Designing a minibinder for a PTS EIIA type-2 domain

A surface that sets greasy methionines and leucines beside charged groups and histidines poses a chemical problem: a binder must cover the nonpolar atoms without leaving polar ones buried and unpaired. The target here is a PTS EIIA type-2 domain-containing protein from Coriobacteriales.

Target sequence: MSDFVQASHVFLDNPAKNVDEALEFLSRKAVELGVADDERAVLDAFKAREAEGTTGMMSGFAIPHAKSAAVKEATVMVVKFAGDVEWESMDDKPIVVAIALLVPGAEAGTTHLQLLSKVAVMLMDEGFRNDVLGATDEASIAERINSKLD

Starting minibinder, 79 residues: NEEEEEERRRLKLIIYILLFRELVRNTEDEEVREVIEELLKPFYDAKKNGDYSIIDEILFEGVEDGNVDDVLEEIIEFI

The predicted pose of the binder on its target:
Amino acid sequence: MSDFVQASHVFLDNPAKNVDEALEFLSRKAVELGVADDERAVLDAFKAREAEGTTGMMSGFAIPHAKSAAVKEATVMVVKFAGDVEWESMDDKPIVVAIALLVPGAEAGTTHLQLLSKVAVMLMDEGFRNDVLGATDEASIAERINSKLD
Amino acid sequence: NEEEEEERRRLKLIIYILLFRELVRNTEDEEVREVIEELLKPFYDAKKNGDYSIIDEILFEGVEDGNVDDVLEEIIEFI
């Protein structure tokens, strides 16, 4: 699906200061976009995953993810933050971009792993990381991610 | 060269820790969970000690090639 990520799923200059604020924003937007129907359930799923170990990866990227019955369809959302976020990362660098994954609770575990694997593979590409970090508009980020998903 | 290869190993390690963690979260079989947890130990030890050479011993090429199906097959076969 070369248009899996829409520009409306990309958010720039987000003022979150820490992981909790970032996850609260993502959960609220998931309901506002119609991707989910229970903000608290989505937030709880994000937080449950974070509690098992950070989803802050490296090079400024985090991959928060939530599997919940409240999620209607598998969705990717992207947030670029206005400043550094207090979010533990595996390379001790501050997080500036979150690529969030939302997965319906009824889907098999392999579907969740498939989506996570696709996003993780994108992060191996330095060109991809630099393009996202340098992008200044939602559509160009969405297009860049979609080009890697297929 | 040696520094470039070490950074690539670090990236792979971090990605595999993430993926194996998710596999542990999604399995209901206690014996499978225990196997995955045992496989995760050397990965976490490598990260903690900064010795990424264990990645050279693992035939996980899907992440380098950008091939999602190979990544998933490698993870499933690893268990």
């Amino acid at each position: 699906m070369s248009d899996f990520v829409q520009a409306s799923h990309v958010f720039l200059d987000n003022p979150a200061k820490n992981v909790d604020e970032a996850l609260e924003f993502l959960s609220r937007k998931a309901v506002e976009l119609g991707v989910a129907d229970d903000e608290r359930a989505v937030l709880d799923a994000f937080k449950a995953r974070e509690a098992e170990g950070t989803t802050g990866m490296m090079s400024g990227f985090a991959i928060p993810h939530a599997k919940s019955a409240a999620v209607k369809e598998a969705t990717v959302m992207v947030v670029k933050f206005a400043g550094d976020v207090e979010w533990e990362s595996m390379d001790d660098k501050p997080i500036v971009v979150a690529i969030a994954l939302l997965v319906p609770g009824a889907e098999a575990g392999t579907t969740h792993l498939q989506l996570l694997s696709k996003v993780a593979v994108m992060l191996m590409d330095e060109g991809f990381r630099n393009d996202v970090l340098g992008a200044t508009d939602e559509a160009s980020i969405a297009e860049r991610i979609n080009s890697k998903l297929d | 060269n040696e520094e470039e290869e070490e950074e690539r190993r670090r990236l792979k390690l971090i990605i595999y820790i993430l993926l194996f963690r998710e596999l542990v979260r999604n399995t209901e079989d206690e014996e499978v969970r225990e196997v995955i947890e045992e496989l995760l130990k050397p990965f976490y030890d490598a990260k903690k000690n900064g010795d990424y050479s264990i990645i050279d011993e693992i035939l996980f090429e899907g992440v380098e090639d950008g091939n999602v199906d190979d990544v998933l097959e490698e993870i499933i076969e690893f268990i």

The binder's first helix lies along the site, flanked by contacts from its second and fourth helices and a loop. All structures and binding changes come from computer prediction, with nothing measured at the bench. Each variant is compared with the parent sequence, meaning the best design so far.

1. Logged R8L, R21L and L23A. Predicted affinity for the target: worsened. In the first helix, Arg8 only grazes target Met124, Arg21 target Arg49 and Glu52, and Leu23 target Leu113. The variant cannot be placed reliably on the target, and such light contacts single out no culprit. The edits are dropped.

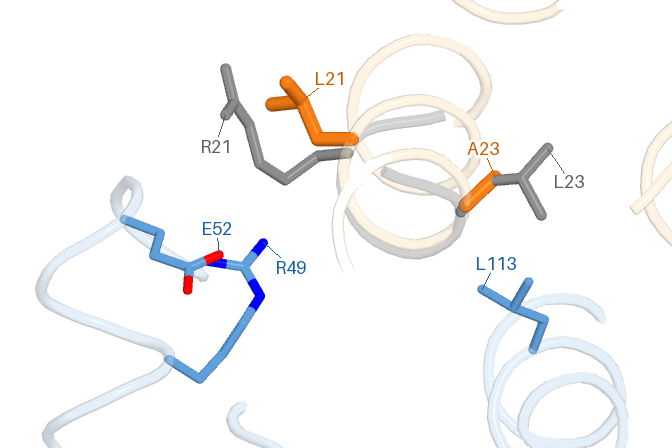
R21L and L23A, with old side chains gray, new ones orange, and target Arg49, Glu52 and Leu113 blue. Dashes in these pictures mark polar contacts in a single prediction; a bond that most other predictions lack is treated as absent in the text.

2. The L19V, R21L, E22D variant is predicted to bind the target worse. Binder Leu19 rests on target Leu116, while binder Glu22 forms a salt bridge with target Arg49 and hydrogen bonds with target His65 and His112. Shortening both while replacing Arg21 leaves no dependable binding mode, so the parent sequence stays.

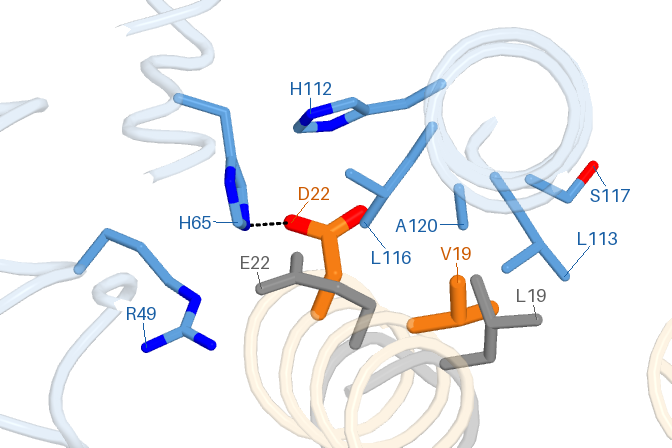
E22D and L19V near target Arg49, His65, His112 and Leu116.

3. Think of E22D alone as an upgrade to predicted binding. Aspartate, one carbon shorter, keeps the salt bridge to target Arg49 and the hydrogen bond to His65, though not that to His112. Elsewhere some packing is lost, and binder Val63 gains a backbone hydrogen bond to target Ser117. The shorter acid may seat the helix better. E22D is carried forward.

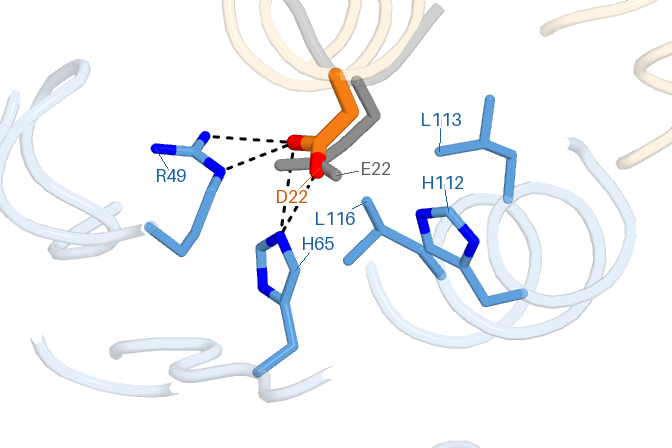
E22D with target Arg49, His65, His112 and Leu116.

4. Predicted affinity annotation (R21L): steep decline from the parent sequence. Binder Arg21 hydrogen-bonds to the backbone of target Glu52, despite the like charge of target Arg49 nearby. A leucine side chain cannot make that bond, which may explain why no credible complex emerges.

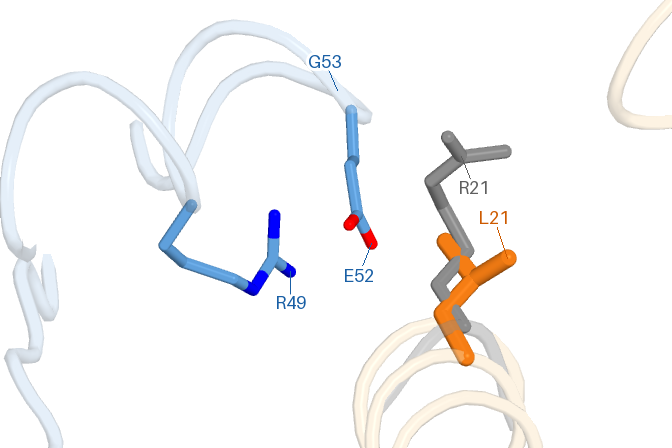
R21L beside target Arg49, Glu52 and Gly53.

5. The I15L, L23S, K47T variant's computed affinity decreases sharply. Binder Ile15 sits against target Met58, Ala120 and Met124, Leu23 brushes target Leu113, and Lys47 in the second helix leans on target Met90. The variant's placement is uncertain, and the blame cannot be divided.

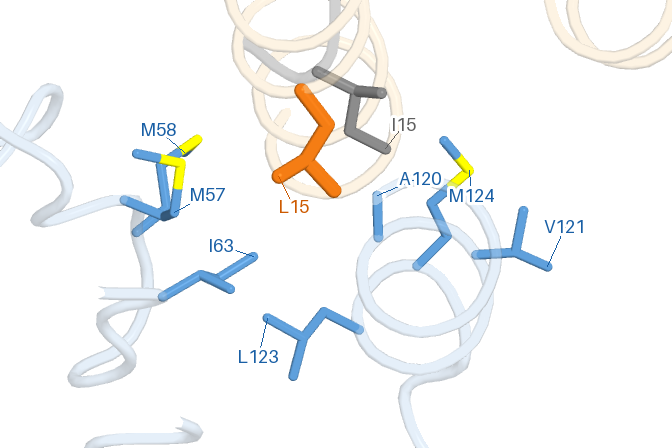
I15L among target Met58, Ala120, Leu123 and Met124.

6. In silico, the L23F, R25I, V68Q variant's affinity is on par with the parent sequence. Phe23 makes fuller contact with target Leu113. Ile25 still touches target Arg49 and Glu52, shedding arginine's repulsion from the former and salt bridge to the latter. Gln68 gives up valine's fourth-helix packing on target Thr110, Leu113 and Gln114. Gains and losses may cancel, and nothing is kept.

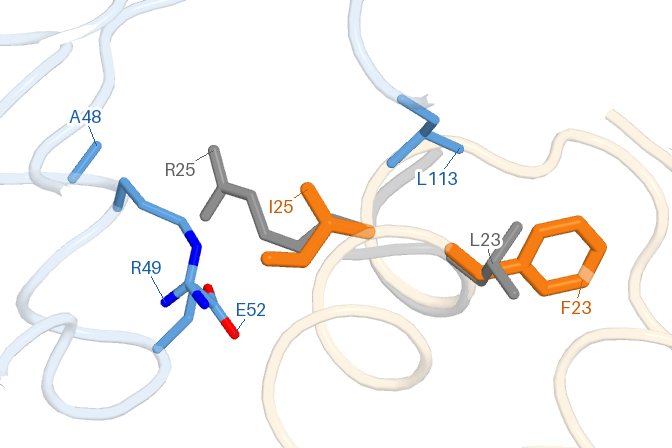
R25I and L23F with target Arg49, Glu52 and Leu113.

7. Logged I15V. Modelled affinity for the target: maintained. The smaller valine still reaches target Ala120 and Met124 but loses Met58, suggesting that this contact is dispensable here. The parent sequence keeps Ile15.

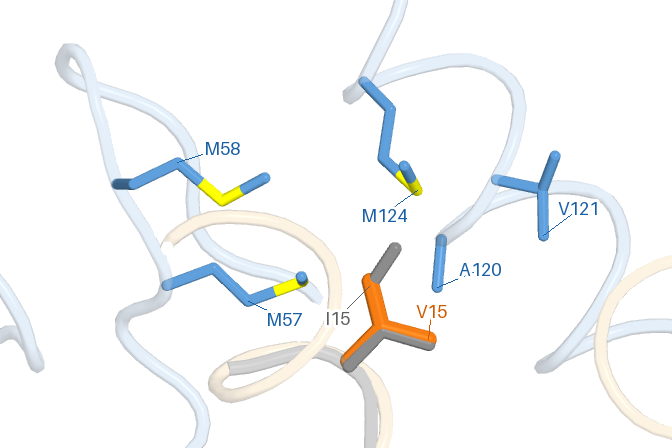
I15V near target Met58, Ala120 and Met124.

8. The L18N, D22S, R25Q variant is expected to bind the target far worse. It removes a leucine lying on target Met57 and Leu116, along with the charges that pair with target Arg49 and Glu52. Losing nonpolar cover and salt bridges together plausibly explains why it finds no settled position.

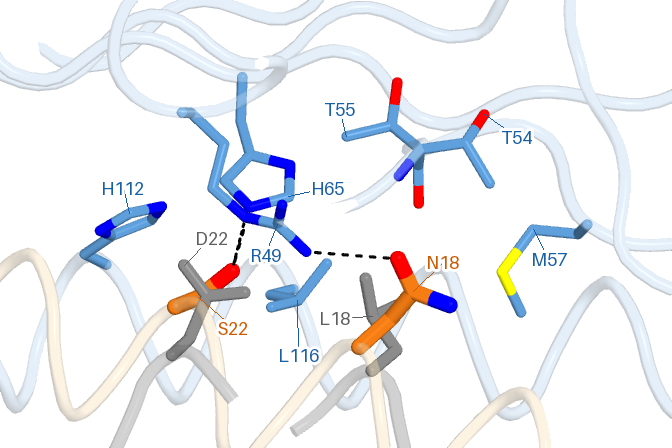
D22S and L18N with target Arg49, Met57, His65 and Leu116.

9. Think of R10H, N26D and V63I as a large downgrade to predicted binding. Binder Arg10 skims target Asp91, and Asn26 skims target Lys67, Gly109 and His112. Loop residue Val63 bonds to target Ser117 through its backbone. These contacts do not explain the loss, and the variant gives no trustworthy complex to inspect.

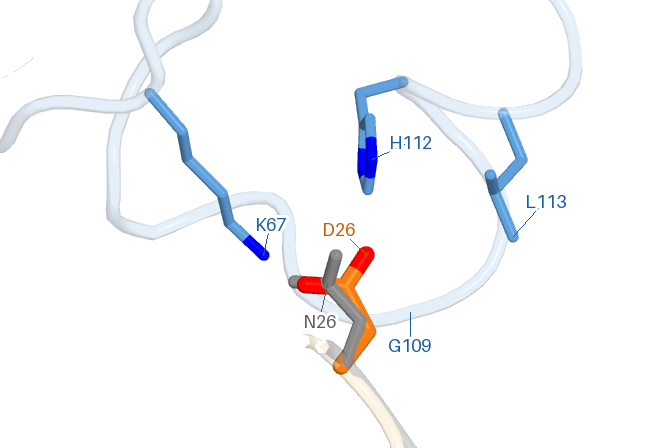
N26D near target Lys67, Gly109 and His112.

10. Predicted affinity annotation (D22Q): steep decline from the parent sequence. Binder Asp22 pairs with target Arg49 and His65, whereas the glutamine variant has no reliable fit. Glutamine is about as long as the original glutamate, so the missing charge is probably the main problem.

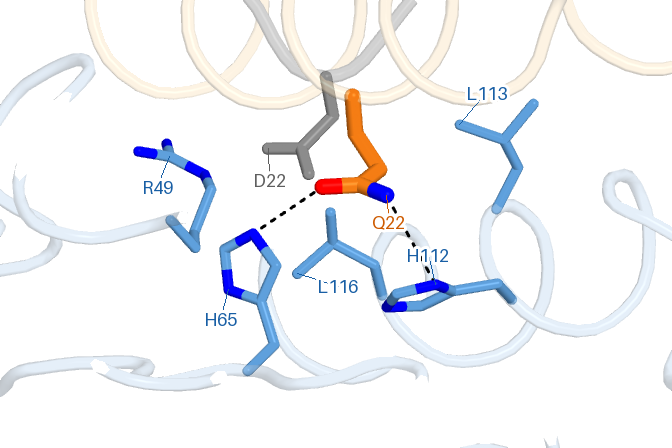
D22Q beside target Arg49, His65 and His112.

11. The R21A variant's computed affinity for the target decreases. Alanine loses the hydrogen bond to the backbone of target Glu52 and makes no lasting contact of its own. As with leucine, the result suggests that arginine's long polar reach is useful.

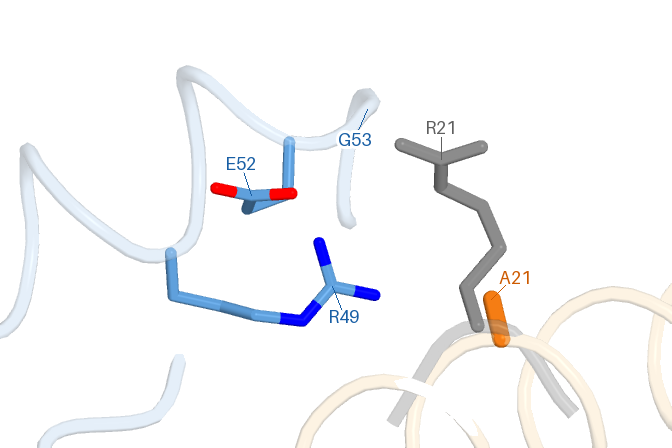
R21A with target Arg49, Glu52 and Gly53.

12. In silico, the R25I, R33K, K47N variant's affinity improves over the parent sequence. Ile25 again lies on target Arg49 and Glu52 without a charge, while binder position 33 stays off the interface. Asn47 trades packing on target Met90 for a hydrogen bond to its backbone. Binder Glu7 gains contact with target Met58 and a salt bridge to target Arg129, and binder Arg8 settles on target Met124. No edit can be credited alone, and all three are carried forward.

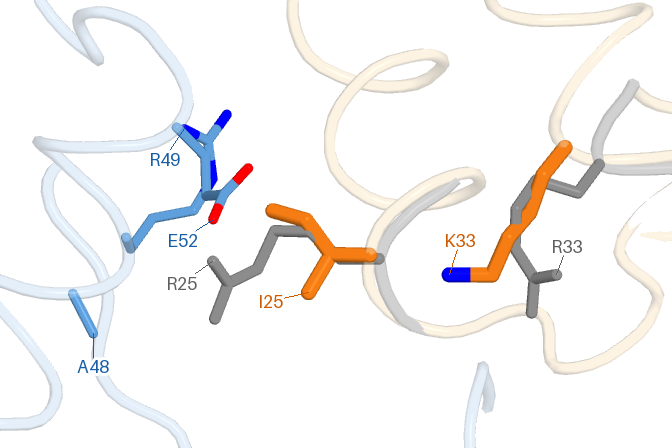
R25I and R33K, with target Ala48, Arg49 and Glu52.

13. Logged I15Y, L18I and V68N. Predicted affinity for the target: worsened. Tyr15 adds a hydrogen bond to target Ser117, Ile18 newly reaches target Ile63, and Asn68 leaves target Thr110 but bonds to the backbone of target Leu113. Meanwhile binder Leu19 and Asp22 lose packing on target Ser117 and Leu116, respectively. The new contacts may come at the expense of their neighbours' fit, and the edits are dropped.

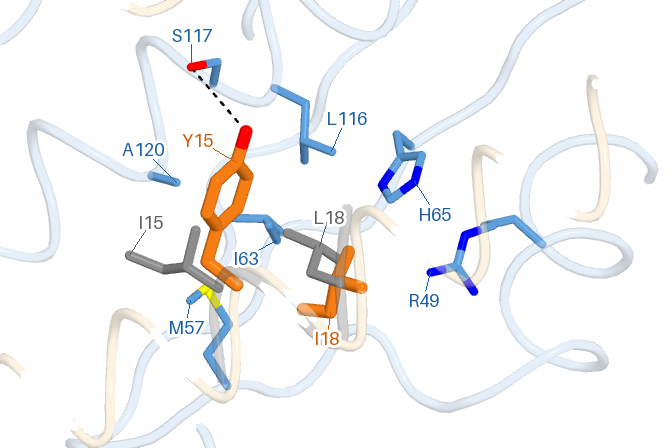
L18I and I15Y among target Met57, Ile63, Leu116 and Ser117.

14. The I15L, L39H, I79V variant is predicted to bind the target better. Leu15 keeps target Ala120 and Met124 and adds Leu123, while binder positions 39 and 79 make no stable contact before or after. Binder Tyr44, Val63 and Val68 gain packing, although Glu7 loses its salt bridge. Leu15 is the likeliest contributor, but it is not isolated and also appears in the unsuccessful variant 5. All three edits join the parent sequence.

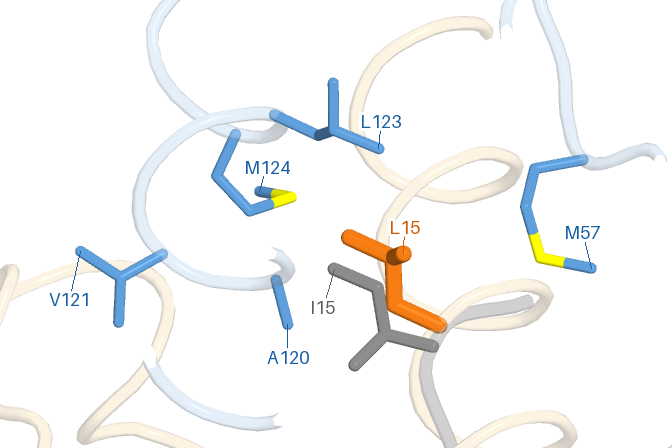
I15L with target Ala120, Leu123 and Met124.

15. Think of R8Y, N26D and G62I as a large downgrade to modelled binding. Tyr8 touches target Met124 but lacks arginine's bond to its backbone, and loop residue Ile62 loses glycine's faint contact with target Val121. Asp26 swaps packing on target Gly109 for a salt bridge to target Lys67 and a hydrogen bond to His112. The binder shifts and loses packing at Leu15, Val63 and Val68, which may outweigh the new bonds.

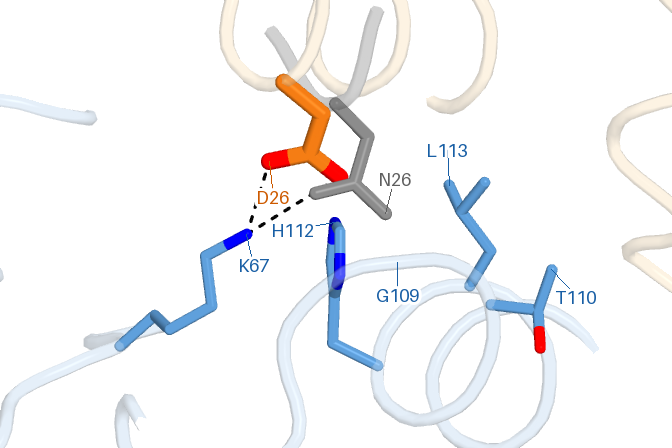
N26D beside target Lys67, Gly109 and His112.

16. Predicted affinity annotation (L23I): steep decline from the parent sequence. Isoleucine presses on target Leu113 where leucine only brushes it, but binder Asp22 and Ile76 lose packing on target Arg49 and Thr110, respectively. Branching close to the backbone may disturb the local fit, though the contacts hardly account for so large a loss.

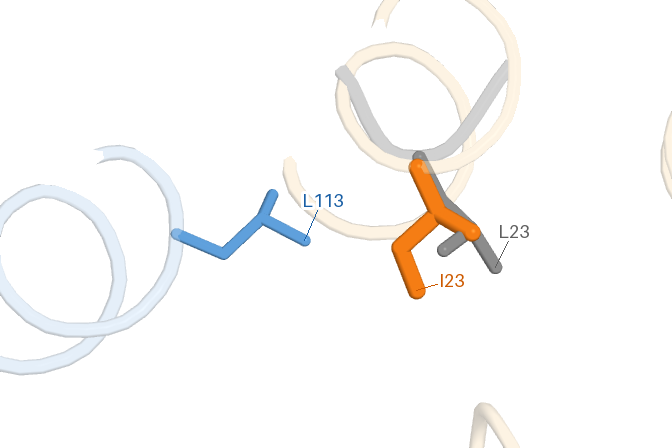
L23I next to target Leu113.

17. The E2L, R8D, E61Q variant's computed affinity decreases sharply. Binder positions 2 and 61 stay off the interface, while Asp8 forfeits arginine's packing on target Met124 and its hydrogen bond to that residue's backbone. This makes R8D the main suspect, although it is not tested alone. The parent sequence stands.

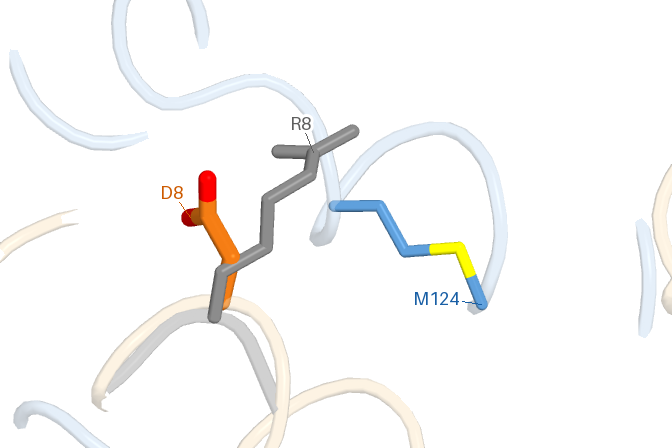
R8D next to target Met124.

The best design is variant 14, which carries I15L, E22D, R25I, R33K, L39H, K47N and I79V. Its interface is modelled with confidence, and it is predicted to bind far better than the starting design.

Final sequence: NEEEEEERRRLKLILYILLFRDLVINTEDEEVKEVIEEHLKPFYDANKNGDYSIIDEILFEGVEDGNVDDVLEEIIEFV

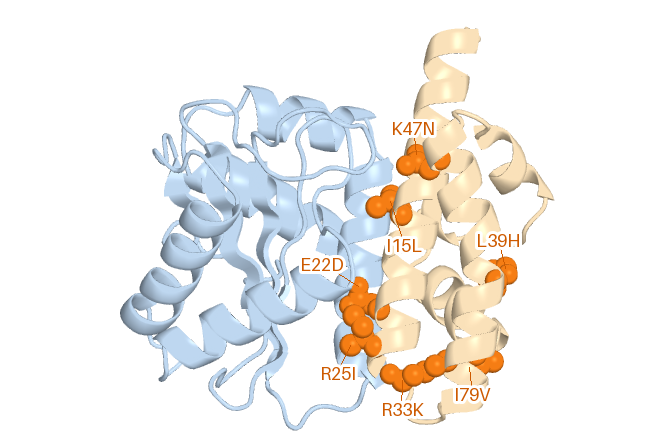
The final complex, with the target pale blue, the binder pale orange and side chains that differ from the start as orange spheres.

Against this target, the predictions favor a helix with an aliphatic face: binder Leu11, Ile14, Leu15, Ile17, Leu18 and Leu19 cover target Met57, Met58, Met90, Leu116, Ala120, Leu123 and Met124. Position 15 accommodates valine, isoleucine or leucine. Nonpolar binder residues 63, 68, 71, 72 and 76 extend the cover along the target helix from Thr110 to Met124.

At the polar patch, they favor a short acid at binder position 22 for target Arg49 and His65, and arginine at 21 for the backbone of target Glu52, while position 25 needs no charge. Binder Arg8 and Asn47 bond to the target backbone at Met124 and Met90, though their support comes only from combined edits. The predictions argue against neutralizing position 22, replacing Arg21 or Arg8, putting isoleucine at 23, or adding polar contacts at the cost of existing packing.